# A nanobody against a LytR/AlgR family response regulator

The target is a LytR/AlgR family response regulator transcription factor from Thermoanaerobacterium thermosaccharolyticum.

Target sequence: MIRAIIAEDEDSLRREISRKVMGISDVKVEYITNEGKDLLNAILKVKPELAILDIKLPEMTGLEVVKNIRDLLPNTEIIFITSYEEYIKDAVRLYAADYIIKPINYERLFNKKEI

Starting nanobody, numbered sequentially along the chain: QVQLQESGGGLVQAGGSLTLSCAVSGLTSSTNAIGWFRQAPGKEREFVAAIRLSDDRTYYTDSVKGRFTISRDNAKNTVFLQMNSLKPEDTAVYYCAASEVNIFSDKVFEEEFGYWGQGTQVTVSS

Folding the sequences together gives this model.
């Protein structure tokens, strides 16, 4: 059982990601949020196996959240989903499992979950 | 397993009030929210109201704010939807639902709810 957290501030995209991930048989979505500070608190409390995060989130960016948790939760797999290419090097330095440019290729997302 | 049973539906005149009840059984520590959804004929089921069980924070769709109130009893086995100032457009089958997902947003979607009641009909006449 892979416990997942999803963070995305755009309502329709958050719904789409959540629906797709909830359809995966070995994955349980534990927490869904649209805000970076709430995301930080949720990750530290849940200690998930998987976090699927946008870079641009209100209050605290997805990169800032991962910087705060990376050393504390080295086993949490991080997948960034974003419109922006310029943060790829930062994501690599934070040991992100993937960095997906919108629009989302869900086959790529599901293959990374299996790794 | 969470089980949900709605009651309190019926026929009411516009401007009137009605209280729906949802009897909830099988609650676990994994149950994080109870909500109400409604489906009018020929339309998609839409979110109405929800209550988060950890802190009783409430969420409402815009069209019902100020008119509807979600609450629960002290034993936490019954969730209520008080519906005031009812309009014909509130006519629908109302469903009670439970979620095991923690949700922190103003928009709540039915995909986040895994357990559903049978529904109760509310009809608001002109």
């Amino acid at each position: 059982m892979i416990r997942a957290i999803i963070a995305e501030d755009e309502d329709s995209l958050r719904r789409e990601i959540s629906r797709k991930v909830m359809g995966i048989s070995d994955v349980k979505v534990e927490y869904i949020t649209n805000e970076g500070k709430d995301l930080l608190n949720a990750i530290l409390k849940v200690k998930p196996e998987l976090a699927i995060l946008d870079i641009k989130l209100p209050e605290m960016t997805g990169l800032e959240v991962v910087k705060n948790i990376r050393d504390l939760l080295p086993n949490t797999e991080i997948i960034f989903i974003t419109s922006y290419e310029e943060y790829i090097k930062d994501a690599v330095r934070l040991y992100a499992a993937d960095y997906i440019i919108k629009p989302i290729n869900y086959e790529r997302l599901f293959n990374k979950k299996e790794i | 397993q969470v089980q949900l049973q709605e009651s309190g539906g019926g026929l009411v005149q516009a401007g009137g009030s009605l209280t729906l009840s949802c009897a909830v059984s099988g609650l676990t520590s994994s149950t994080n929210a109870i909500g109400w959804f409604r489906q009018a004929p020929g339309k998609e089921r839409e979110f109405v109201a929800a209550i988060r069980l950890s802190d009783d924070r409430t969420y409402y769709t815009d069209s019902v704010k100020g008119r509807f109130t979600i609450s629960r009893d002290n034993a936490k086995n019954t969730v209520f939807l008080q519906m005031n100032s009812l309009k014909p457009e509130d006519t629908a089958v109302y469903y009670c639902a439970a979620s095991e997902v923690n949700i922190f947003s103003d928009k709540v979607f039915e995909e986040e709810f895994g357990y559903w009641g049978q529904g109760t009909q509310v009809t608001v006449s002109s």

All structures here are computed, and every binding outcome is a prediction drawn from their interfaces rather than a measurement.

## The CDR3 loop

The starting nanobody serves as the template, the design against which substitutions are compared. With Asn102→Gln in its CDR3, the complex is predicted to be looser. Glutamine keeps the amide and adds a methylene group, but neither version docks reliably, so contacts cannot explain the difference.

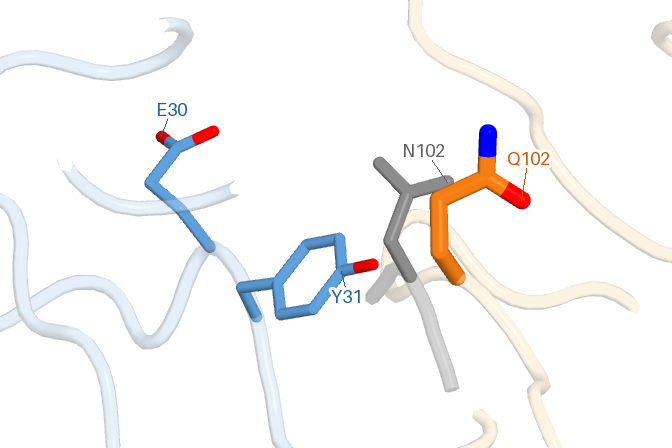
Asn102→Gln near target Glu30 and Tyr31, with the old side chain gray, the new one orange and target residues blue. Dashes in these pictures mark polar contacts in a single prediction; the text counts only contacts that most of the models share.

Under the Asn102→Leu variant, interaction with the target is expected to be disfavoured. A polar amide becomes a hydrocarbon of similar size, and the binder's placement stays uncertain.

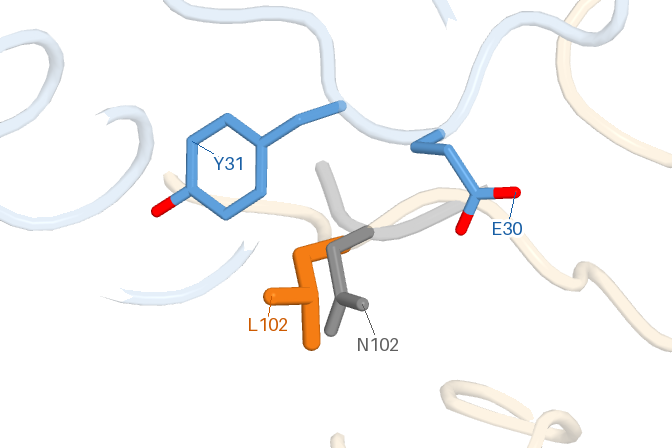
Asn102→Leu with target Glu30 and Tyr31.

According to the prediction, Phe104→Ile makes the binder worse at holding the target. A branched side chain replaces a broad aromatic face. The ring may matter, although there is no dependable pose to show how.

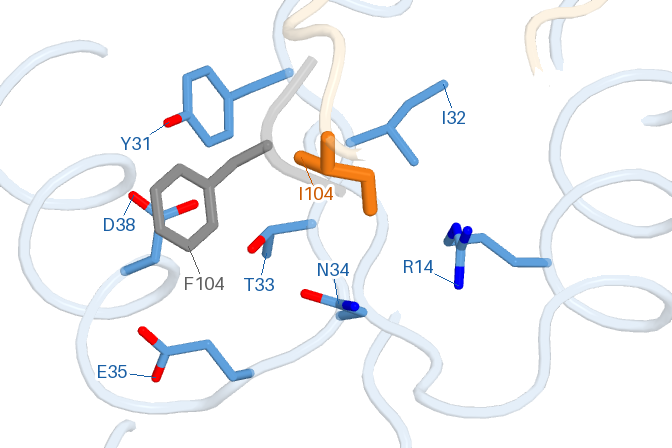
Phe104→Ile beside target Arg14, Tyr31 to Glu35, and Asp38.

The modelled complex bearing Glu111→Gln is likely about as tight as with the template. This removes a negative charge while keeping the shape, but an unresolved interface says little about what that charge does.

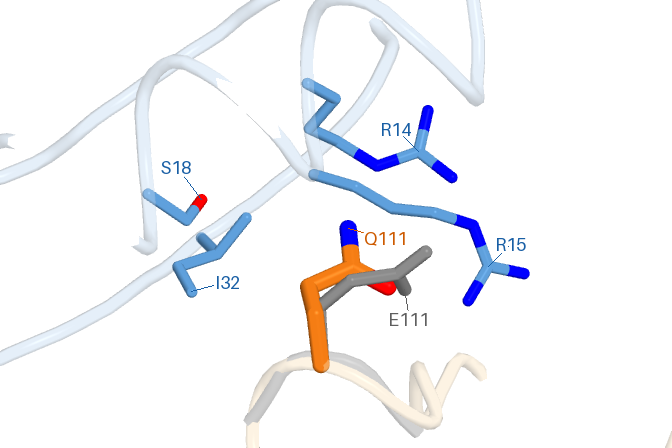
Glu111→Gln with target Arg14, Arg15, Ser18 and Ile32, the old binder laid onto the new pose.

Under Asp106→Ser, the predicted interaction is essentially unaffected. A carboxylate gives way to a small hydroxyl, and docking remains uncertain. The template keeps both acidic residues.

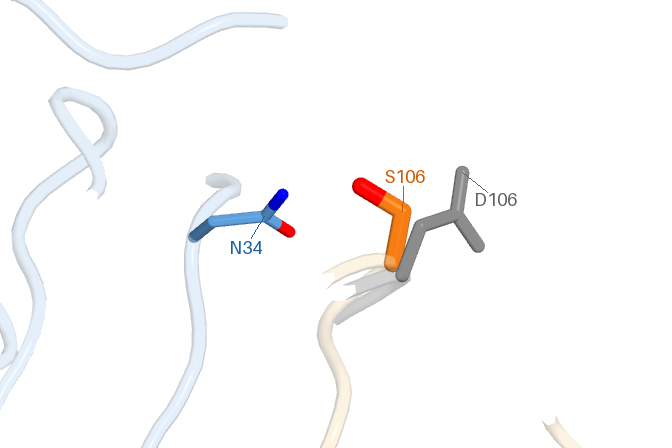
Asp106→Ser near target Asn34.

Phe104→Arg is predicted to weaken the binder's hold. Again no trustworthy pose emerges, but a flexible, charged side chain appears to be no better a stand-in for the ring than isoleucine.

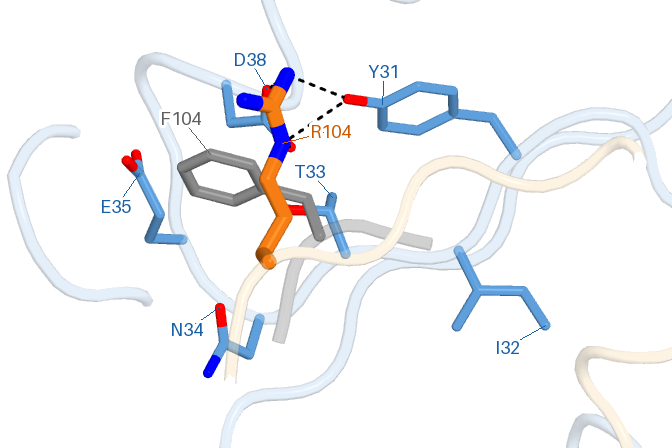
Phe104→Arg beside target Tyr31 to Glu35 and Asp38.

The next design combines Ile103→Val with Ser105→Gln, and its complex is computed to be looser than the template's. One side chain shrinks while the other grows. The pose is unsettled, and this design alone cannot separate their effects.

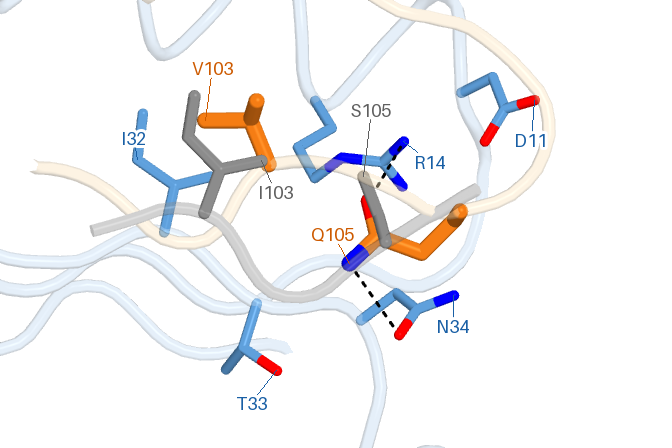
Ile103→Val and Ser105→Gln with target Asp11, Arg14 and Ile32 to Asn34.

## Binder positions 102 to 105 and the target strand

With Ile103→Val alone, interaction is predicted to be favoured, and this design becomes the template. A credible pose now appears, with binder Val103 resting against Ile32 in a target strand. Valine is still hydrophobic and β-branched but one carbon smaller, which may let the loop sit closer. The comparison also points to Ser105→Gln as the liability in the preceding pair.

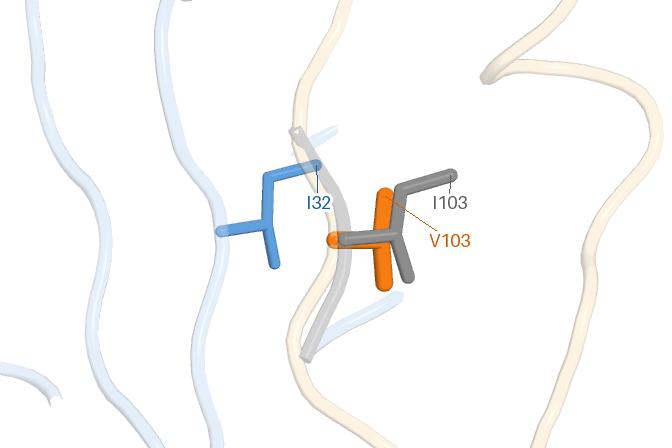
Ile103→Val beside target Ile32.

According to the prediction, Phe104→Leu leaves the binder worse at holding the target. In the template, Phe104 lies against target Tyr31, Thr33, Glu35 and Asp38, while its backbone hydrogen-bonds to the backbones of Ile32 and Asn34. With leucine, the pose becomes unreliable. Since isoleucine and arginine also fare worse, the site probably needs the flat ring rather than just a greasy or long side chain.

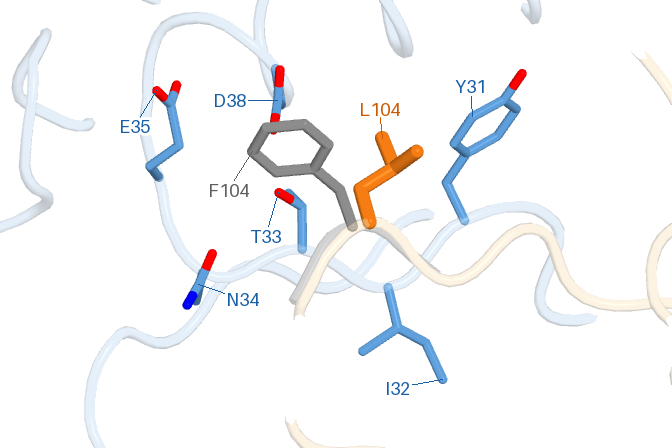
Phe104→Leu beside target Tyr31 to Glu35 and Asp38.

The modelled complex bearing Ser105→Tyr is likely much looser than with the template. Serine sits against target Asn34, whereas the tyrosine design has no dependable placement. Both offer a hydroxyl, so the bulk of the ring is the more plausible problem.

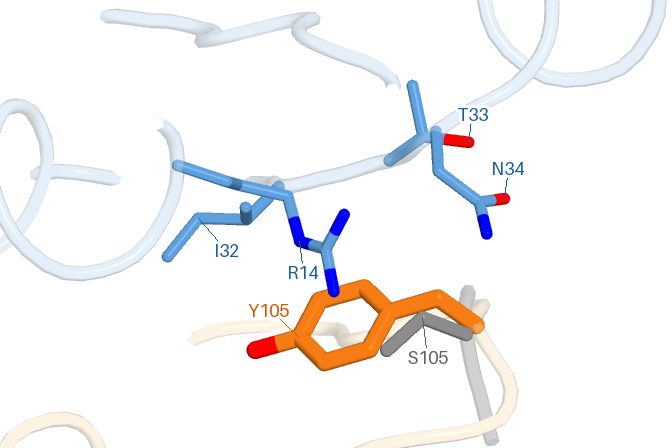
Ser105→Tyr with target Arg14 and Ile32 to Asn34.

Asn102→Gln, now made alongside Val103, is expected to favour the interaction and is carried forward. Both amides touch target Tyr31, and both residues form backbone-to-backbone hydrogen bonds with Glu30 and Ile32, while binder Val103 loses its contact with Ile32. These contacts do not explain the gain. The same substitution is unfavourable in the starting nanobody, so its effect evidently depends on the neighbouring residue.

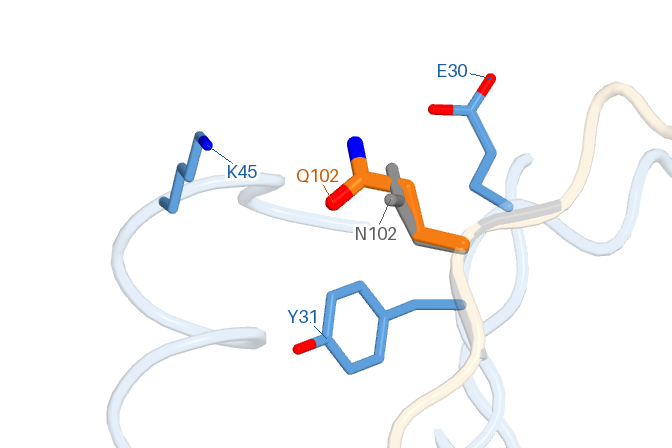
Asn102→Gln with target Glu30, Tyr31 and Lys45.

Ser105→Leu is predicted to make the binder far worse at holding the target. Serine only grazes target Arg14 and Asn34, yet replacing it leaves the pose unresolved. Glutamine, tyrosine and leucine differ in chemistry but all exceed serine in size, suggesting that this position has little room.

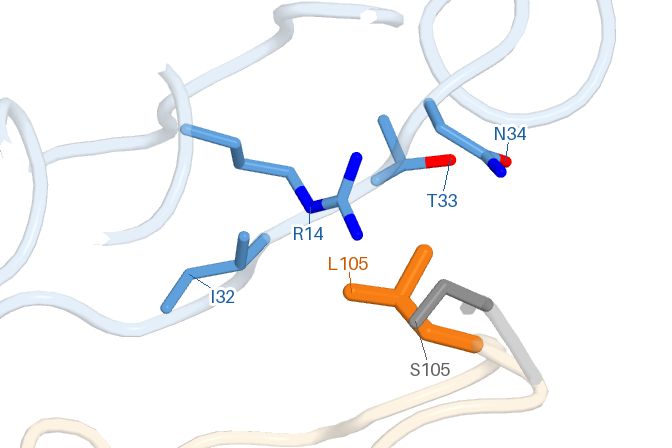
Ser105→Leu with target Arg14 and Ile32 to Asn34.

## The flanks of CDR3 and the surface around target Met22

With Glu112→Ser, the computed complex is likely tighter, and this design becomes the template. Either residue merely brushes target Met22 and Ile32, so removing a charge beside these nonpolar side chains may help.

The pose also shifts. Binder Phe104 gains contact with Ala42 and Lys45 in a target helix, and Gln102 now leans on Glu30 instead of Tyr31. Both lose their backbone hydrogen bonds to Ile32. The benefit may therefore come from reseating the loop.

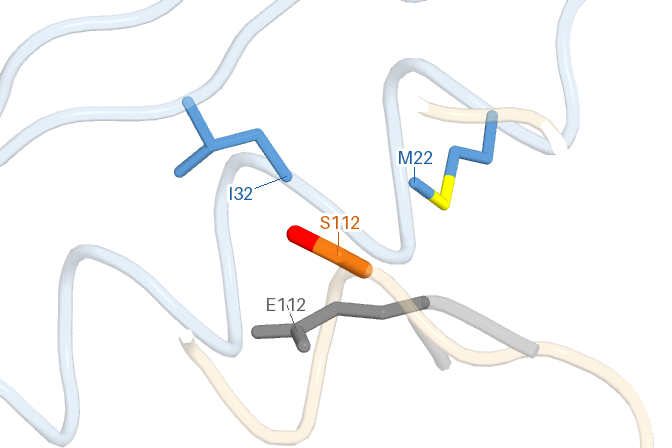
Glu112→Ser near target Met22 and Ile32.

Under Asp106→Ser in this background, the predicted interaction is again about the same. Neither residue makes a consistent contact with the target. Elsewhere, binder Val101 loses contact with target Ile32 and binder Lys107 loses its salt bridge to target Glu35, with no clear net cost. The template retains Asp106.

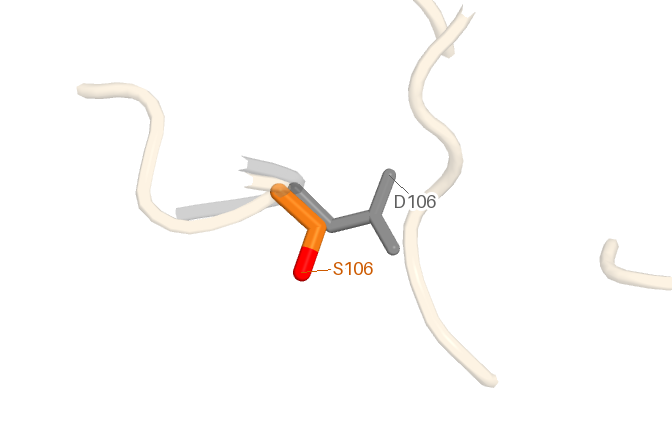
Asp106→Ser, with no target residue close enough to be drawn.

According to the prediction, Val101→Leu together with Val108→Ile makes the binder better at holding the target, and both are kept. Val101 touches target Val29, Tyr31 and Ile32; the longer leucine keeps these and also reaches Met22 and Glu30. Position 108 has no lasting target contact with either side chain.

Binder Ser105 gains hydrogen bonds to target Tyr31 and Asp38, and Lys107 settles against Glu35, while Gln102 stops leaning on Glu30. Fuller coverage of a largely hydrophobic patch is a plausible explanation, but neither substitution is tested alone, so neither can take the credit.

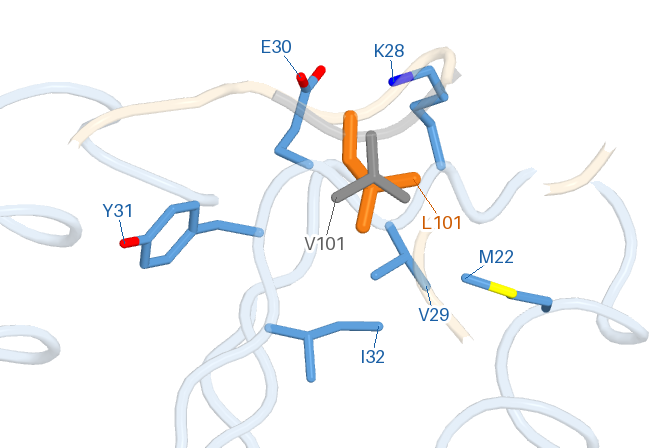
Val101→Leu with target Met22 and Lys28 to Ile32.

## The whole interface

The best design overall carries Val101→Leu, Asn102→Gln, Ile103→Val, Val108→Ile and Glu112→Ser. It is predicted to bind far better than the starting nanobody, and its interface is modelled with confidence.

Final sequence: QVQLQESGGGLVQAGGSLTLSCAVSGLTSSTNAIGWFRQAPGKEREFVAAIRLSDDRTYYTDSVKGRFTISRDNAKNTVFLQMNSLKPEDTAVYYCAASELQVFSDKIFEESFGYWGQGTQVTVSS

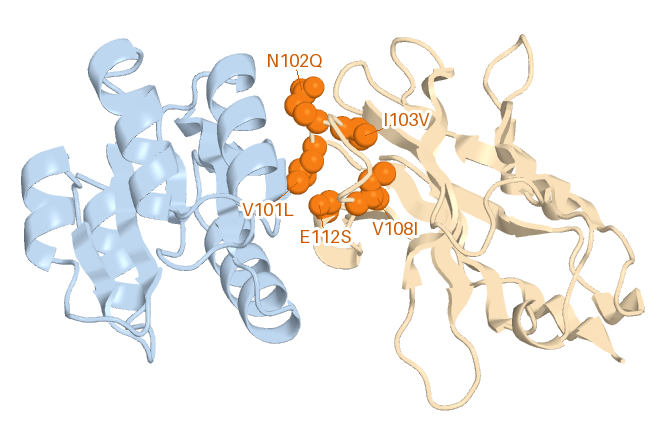
The final complex, with the target pale blue, the binder pale orange and side chains that differ from the start as orange spheres.

The predictions favour a CDR3 that lies along the target strand from Lys28 to Thr33 and covers its flanks with hydrophobic side chains. Binder Leu101 spans Met22 and Val29 to Ile32. Phe104 meets Tyr31, Ala42, Lys45 and Val46, and Phe109, never varied, covers Arg14 and Ile32 to Asn34. The backbones of binder Glu100 and Gln102 hydrogen-bond to target Lys28 and Glu30, respectively.

Polar residues complete the modelled interface. The small Ser105 hydrogen-bonds to target Tyr31 and Asp38, and binder Lys107 lies against the acidic Glu35 and Asp38. Binder Glu111 forms salt bridges with target Arg14 and Arg15, and framework Glu44 also pairs with Arg15. Acidic side chains seem to suit this basic helix, although Glu111→Gln makes little difference in the poorly docked starting nanobody.

The models further prefer valine at binder position 103, glutamine at 102 once that valine is present, and serine over glutamate at 112, while 106 accepts aspartate or serine. Above all, they argue against giving up the aromatic ring at 104 or placing a larger side chain at 105.